The target was ENW63_10890, a bacterial protein of the UPF0235 family, possibly represented here by a single domain.

Target sequence: MDLKQLRRELAEKGHLYLRVKVTASSGRSEIVGNLADGTLKIRLRSAPERGRANAELCELMAEALGVSPKQVEILRGAHAPLKTVLVRS

The binder was a nanobody with this starting sequence: QVQLVESGGGLVQVGGSLRLSCVVSGSIFKHYLIGWYRQAPGKRREMVADIIGEDFTEYAGSVKGRFTISRDNAKKTSYLQMNNVKPEDTGVYYCRLRGGGSYWGQGTQVTVSS

This is the structural model for those sequences.
């Protein structure tokens, strides 16, 4: 995964739709790679309950893409490990 | 100001078909996800189908294979084609727009009768 390419695309298009697969309650908060279809593999420290993992996901994605957490929104899969995320520039 | 207006609801016989439309109007707004939800009497509102872009669709298991969601971004319209309808499809159908905000329509009643 090339974060510089994603940041460039975000700047050019004004938004990104990203598929992510989350492993919650992990010992780390990081983007660990891609699945073959381009889905981002992500590990989060927080448990999935009460939106904690989702908030951490938005913080992590915002940091990685150089935006505010308010610019990151989970459009699909809020209660599932496979999610579709909107990032707006 | 963004407004969503559903239409196409009404009475339909079991096994029949009905097409719902949702027209989005108002200020310039980016349209990232359009979804259809329904609420049966005494039940919670549930997702039926949604679409991102032109063809990135998802469906509730209870309607998969029978309902088709589509959108025409030039017309700012989403369609829900309901085929082979069942009594449990009765309810108020709402469209919802998400992406930089969350907006609901007022709903359109669908009643499936034998």
């Amino acid at each position: 995964m090339d974060l510089k390419q994603l940041r460039r695309e975000l700047a050019e298009k004004g938004h990104l739709y990203l598929r992510v697969k989350v492993t919650a309650s992990s010992g780390r908060s990081e983007i660990v790679g891609n699945l073959a279809d381009g889905t981002l593999k992500i590990r989060l420290r927080s448990a999935p309950e009460r939106g904690r993992a989702n908030a951490e996901l938005c913080e992590l994605m915002a940091e990685a893409l150089g935006v505010s957490p308010k610019q990151v929104e989970i459009l699909r899969g809020a209660h599932a490990p496979l999610k579709t995320v909107l990032v707006r520039s | 100001q963004v407004q969503l207006v559903e239409s196409g609801g009404g009475l339909v016989q079991v096994g029949g078909s009905l097409r719902l439309s949702c027209v989005v109007s108002g200020s310039i707004f980016k349209h990232y996800l359009i979804g259809w939800y329904r609420q049966a009497p005494g039940k919670r509102r549930e997702m039926v189908a949604d679409i991102i872009g032109e063809d990135f669709t998802e469906y509730a298991g209870s309607v998969k294979g029978r309902f088709t969601i589509s959108r025409d971004n030039a017309k700012k319209t989403s369609y829900l084609q309901m085929n082979n309808v069942k009594p449990e499809d009765t309810g108020v159908y709402y469209c919802r727009l998400r992406g930089g905000g969350s907006y609901w329509g007022q709903g359109t009643q669908v009643t499936v009768s034998s």

The site lay on the target's β-strands and comprised H15, Y17, R19, E73 to R76, T84, L86 and R88. Numbering runs sequentially along each chain and follows no antibody scheme. All structures and changes in binding were predicted by computation, and none was measured. Each variant was made from, and compared with, the best design so far, called the incumbent.

The first variant was G99R, in CDR3, where the glycine only grazed the target's E73, L75 and L86. The result was a large predicted loss, with no reliable bound structure. In this setting, a long, positive side chain may have been hard to fit near the target's R88.

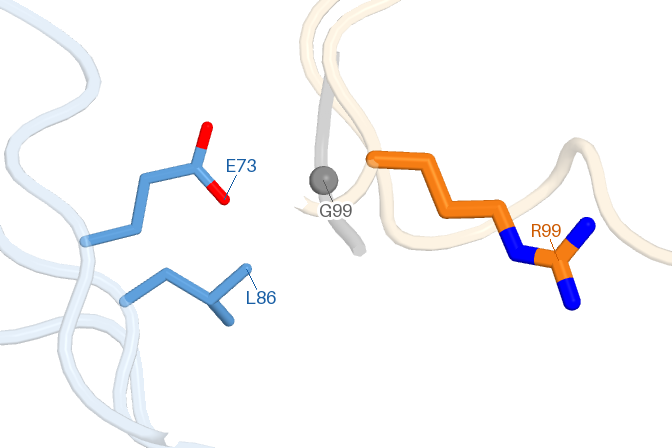
G99R laid onto the earlier design's pose near target E73 and L86, with the old residue gray, the new one orange and target residues blue. Throughout, dashed lines are the polar contacts of just the one model drawn; the text counts only contacts that most of the models share.

R98P replaced an arginine that formed a salt bridge with the target's E73, hydrogen-bonded to the backbone of I74 and L75, and rested on L75. A large predicted loss followed, and the binder could not be placed with confidence. Proline offers neither charge nor a hydrogen-bond donor, and it may also have bent the loop.

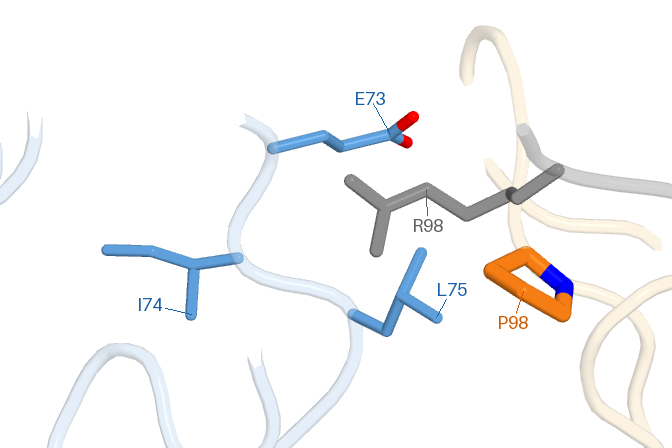
R98P with target E73, I74 and L75.

In F56D+G99R, the CDR2 phenylalanine had lain against the target's R19 and made a backbone hydrogen bond to R76, while G99 had made only glancing contacts. The pair gave a predicted gain and became the incumbent. D56 kept the backbone bond and added a salt bridge to R76, whereas R99 sat near the like-charged R88. Elsewhere, the binder's H31 gained contact with L86 and its Y32 a hydrogen bond to R88, while its R98 lost the bonds to E73 and the L75 backbone. Since G99R alone had lost, F56D made the difference, probably through charge pairing. Whether R99 helped alongside it remained unknown.

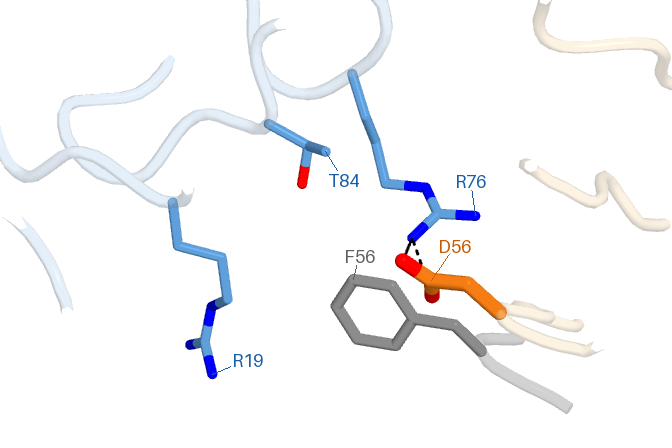
F56D with target R19, R76 and T84.

I51N+D56G changed an isoleucine that merely brushed the target's R76 and the aspartate now paired with it. The predicted loss was large, and no dependable complex emerged. Removing the salt bridge was one plausible cause, and making position 51 polar was another, since it usually faces a nanobody's core.

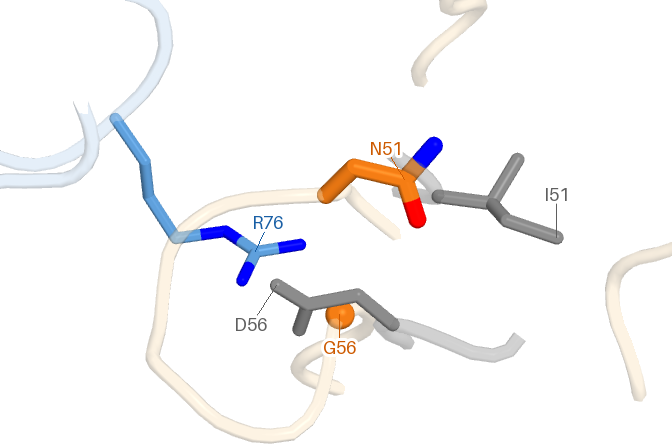
I51N+D56G laid onto the earlier design's pose near target R76.

I51G+R99Y altered the same isoleucine and the arginine lying close to the target's R88. This too was a large predicted loss, with the binding mode unresolved. Any relief from repulsion may have been outweighed by a cavity beneath CDR2 or by a poorly fitting tyrosine.

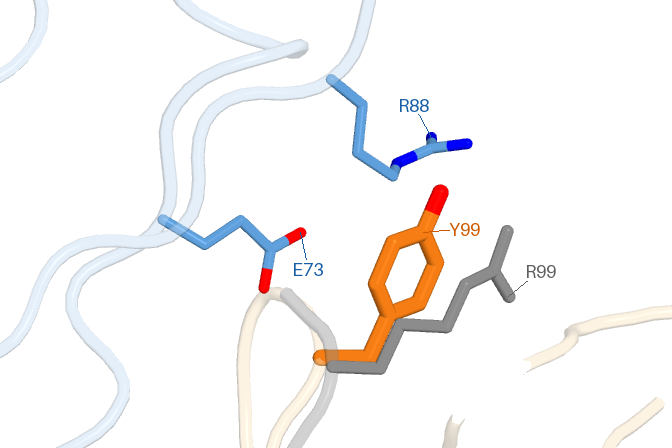
R99Y laid onto the earlier design's pose near target E73 and R88.

L33A+T57S shortened a CDR1 leucine that covered the target's L75 and R76, and a threonine at the fringe of R76. The model predicted a large loss and found no convincing placement. Lost nonpolar contact at position 33 seemed the likelier cause, though the mutations were not separated.

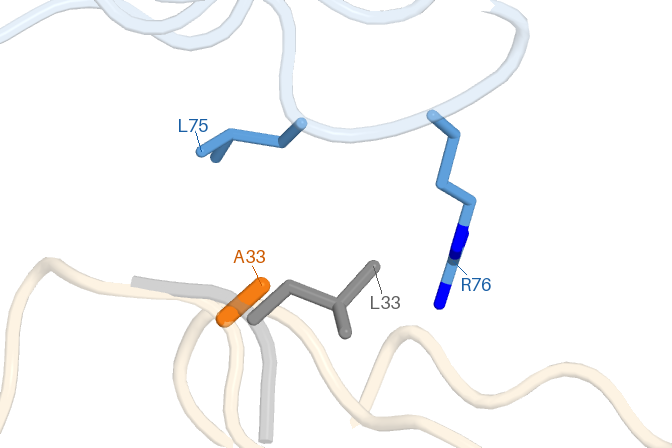
L33A with target L75 and R76.

In H31N+I52F, the histidine had touched the target's H15 and L86 and hydrogen-bonded to Y17, while the isoleucine had nestled among Y17, L75, R76 and T84. Together they brought a large predicted loss and an uncertain pose. Phenylalanine may have crowded its niche, and asparagine offered less surface than histidine.

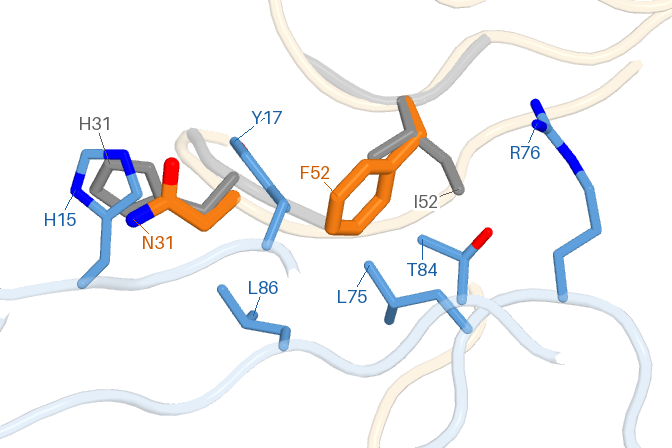
H31N+I52F laid onto the earlier design's pose among target H15, Y17, L75, R76, T84 and L86.

I52K+E58Y changed that same enclosed isoleucine and a glutamate that lay against the target's R76 in a salt bridge. The outcome was a large predicted loss, without a trustworthy structure. The pair added a positive charge and removed a negative one beside R76, and either change could have hurt.

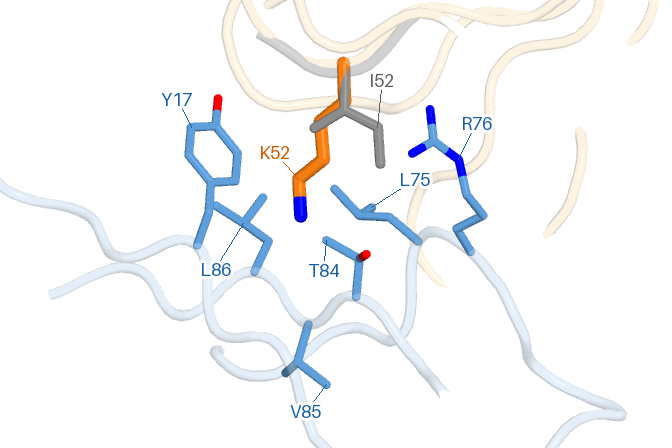
I52K laid onto the earlier design's pose among target Y17, L75, R76, T84, V85 and L86.

I52V+R98K trimmed the isoleucine and replaced the arginine, which by then touched the target's L75 and hydrogen-bonded to the I74 backbone. A predicted gain made this variant the incumbent. V52 gave up T84 but kept Y17, L75 and R76, while K98 stayed on L75 and restored the salt bridge to E73. The recovered charge pair may explain the gain, but neither mutation was tested alone.

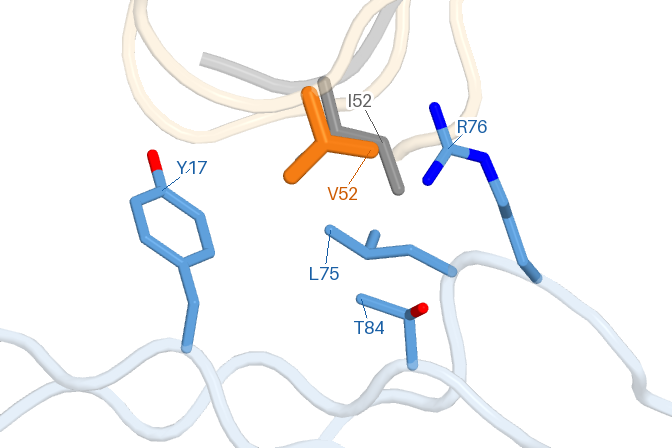
I52V with target Y17, L75, R76 and T84.

I51L+E58K combined a conservative change at the edge of the target's R76 with a charge reversal of the glutamate paired to it. It produced a predicted loss. L51 remained peripheral, and K58 still lay against R76 but without a salt bridge. Replacing attraction with repulsion was the likely cost, although L51 may have contributed.

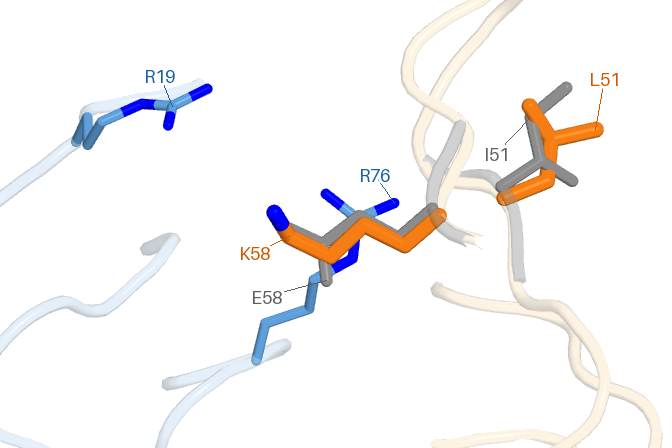
I51L+E58K with target R19 and R76.

L33V+V52G shrank two residues that both met the target's L75 and R76, with V52 also reaching Y17. The prediction was a large loss, and the complex was poorly defined. Cutting back both side chains probably hollowed out the nonpolar center of the interface.

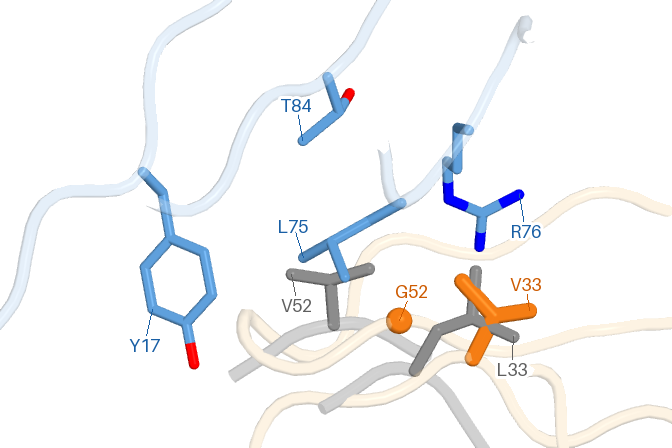
L33V+V52G with target Y17, L75, R76 and T84.

H31L replaced the histidine that sat against the target's H15 and L86 and made a backbone hydrogen bond to Y17. It yielded a predicted gain and was carried forward as the incumbent. L31 kept the bond and the H15 contact, and leaned on R88 in place of L86. A nonpolar side chain apparently suited the histidine ring and the hydrocarbon stem of the arginine.

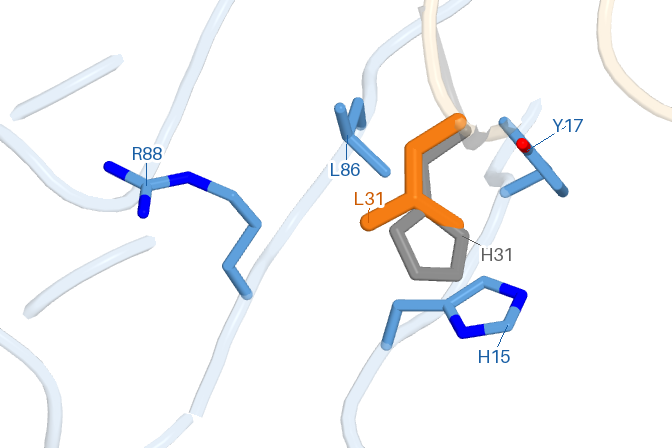
H31L with target H15, Y17, L86 and R88.

L31K then exchanged that leucine, lodged against the target's H15 and R88, for lysine. This gave a predicted loss. K31 retained H15 and the backbone bond to Y17 but no longer touched R88, as might be expected of two positive side chains.

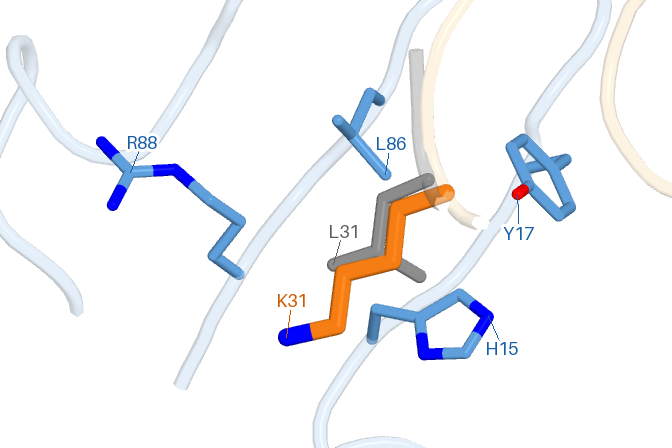
L31K with target H15, Y17, L86 and R88.

G53F put a ring on a CDR2 glycine that only skimmed the target's Y17. The predicted loss was large. F53 did lie against Y17, but the binder's L31 came away from R88. These contacts hardly explained so large an effect, and the loop may have needed glycine's small size or backbone freedom.

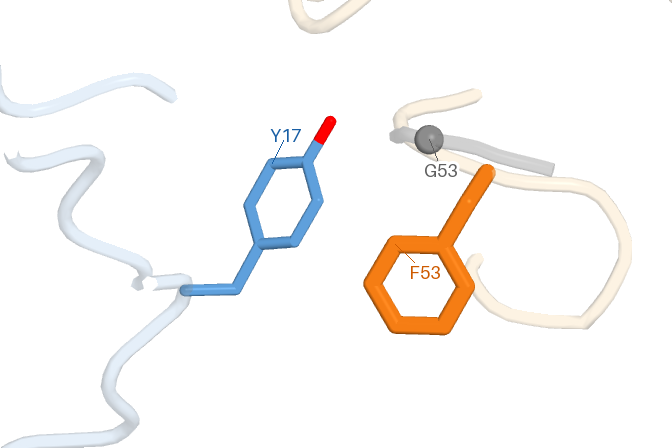
G53F with target Y17.

D50W replaced an aspartate that formed a salt bridge with the target's R76. A large predicted loss resulted, with no credible docked arrangement. Tryptophan removed the charge and added considerable bulk, and both probably mattered.

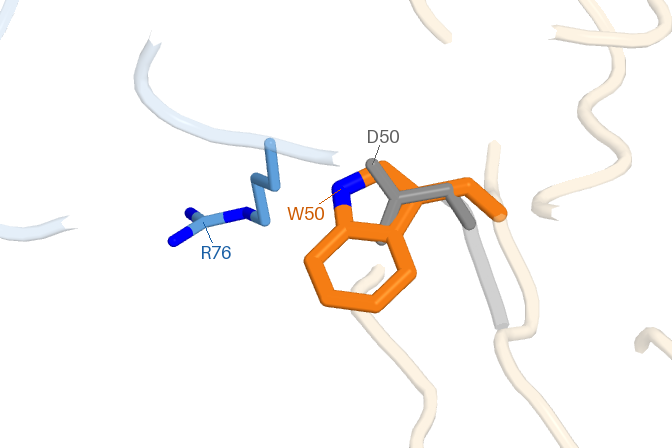
D50W with target R76.

D50N+G100L neutralized the same aspartate and enlarged a CDR3 glycine that made a backbone hydrogen bond to the target's E73. The pair incurred a large predicted loss. N50 still hydrogen-bonded to R76, and L100 kept its backbone bond while adding side-chain contact with E73. Taken with D50W, this suggested that position 50 needed its charge, though L100 could also have strained the loop.

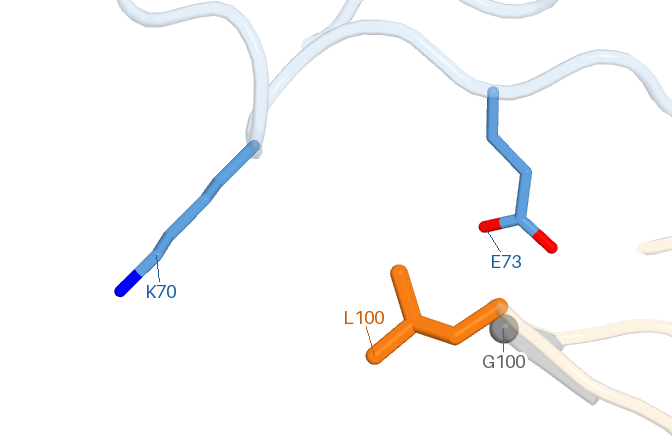
G100L with target K70 and E73.

Y32R changed a CDR1 tyrosine that rested on the target's L86 and hydrogen-bonded to R88. The model returned a large predicted loss. R32 formed a salt bridge with E73, but it left L86 and brought its charge close to R88. The new ion pair apparently could not repay the lost packing and the repulsion.

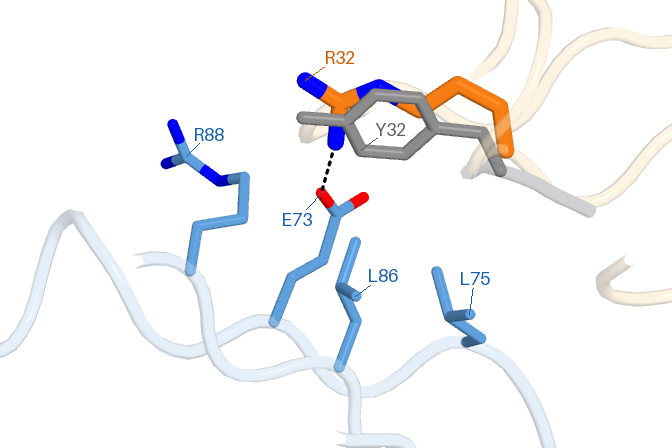
Y32R with target E73, L75, L86 and R88.

In V52F+K98P, the valine had contacted the target's Y17, L75 and R76, while the lysine had paired with E73, touched L75 and bonded to the I74 backbone. The predicted loss was large and the pose indeterminate. Proline at position 98 had already lost on its own and may have been cause enough.

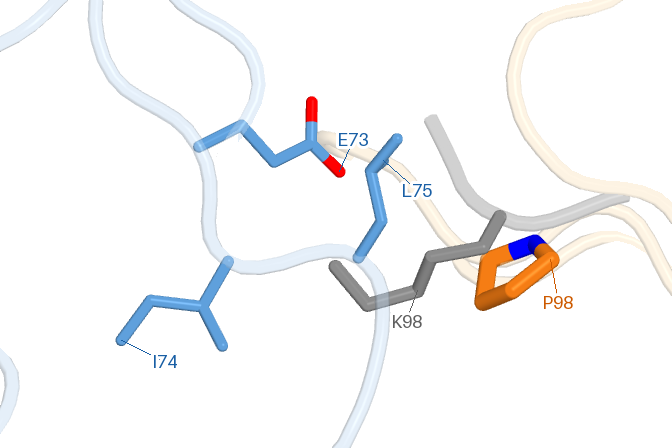
K98P laid onto the earlier design's pose near target E73, I74 and L75.

Y32V+I51V reduced the tyrosine that engaged the target's L86 and R88, along with the isoleucine bordering R76. It registered a predicted loss. V32 only brushed Y17 and L75, and V51 stayed peripheral. The binder's L31 gained contact with L86 but lost its backbone bond to Y17. Valine was probably too short to stand in for tyrosine, although V51 could not be excluded as a cause.

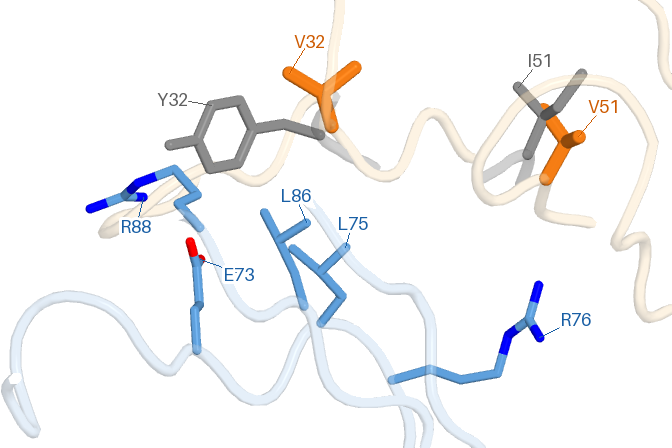
Y32V+I51V with target E73, L75, R76, L86 and R88.

The best design overall was therefore the incumbent established by H31L. It carried H31L+I52V+F56D+R98K+G99R and showed a large predicted gain over the start, with a confidently modelled interface.

Final sequence: QVQLVESGGGLVQVGGSLRLSCVVSGSIFKLYLIGWYRQAPGKRREMVADIVGEDDTEYAGSVKGRFTISRDNAKKTSYLQMNNVKPEDTGVYYCRLKRGGSYWGQGTQVTVSS

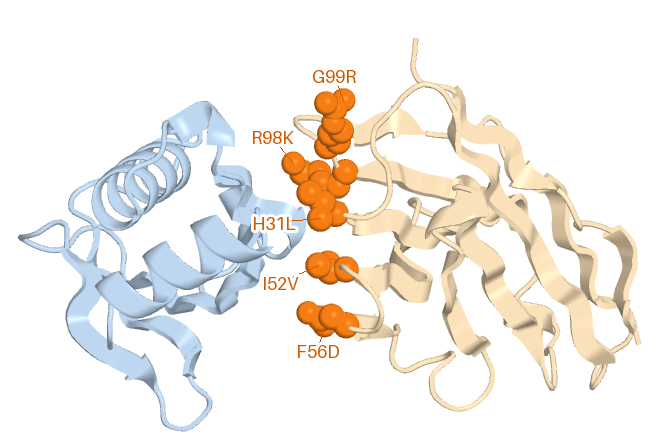
The final complex, with the target pale blue, the binder pale orange and side chains that differ from the start shown as orange spheres.

For this target, the predictions favored a nonpolar center flanked by complementary charges. The target's R76 was best met by acidic residues at binder positions 50, 56 and 58, and its E73 by a lysine at 98, supported by a backbone hydrogen bond from G100. Between them, leucine at 33 and a small branched side chain at 52 covered the target's L75, with the latter also reaching Y17. At the edge formed by the target's H15, L86 and R88, the preferred binder residues were leucine at 31 and tyrosine at 32.

The predictions argued against positive charge at binder positions 31 and 32, proline at 98, and large aromatics at 50 or 53. With less certainty, because the mutations came in pairs, they also disfavored removing the acids at 56 and 58, shrinking L33, placing a ring, a charge or glycine at 52, and altering I51. R99 was retained, but it was never shown to help.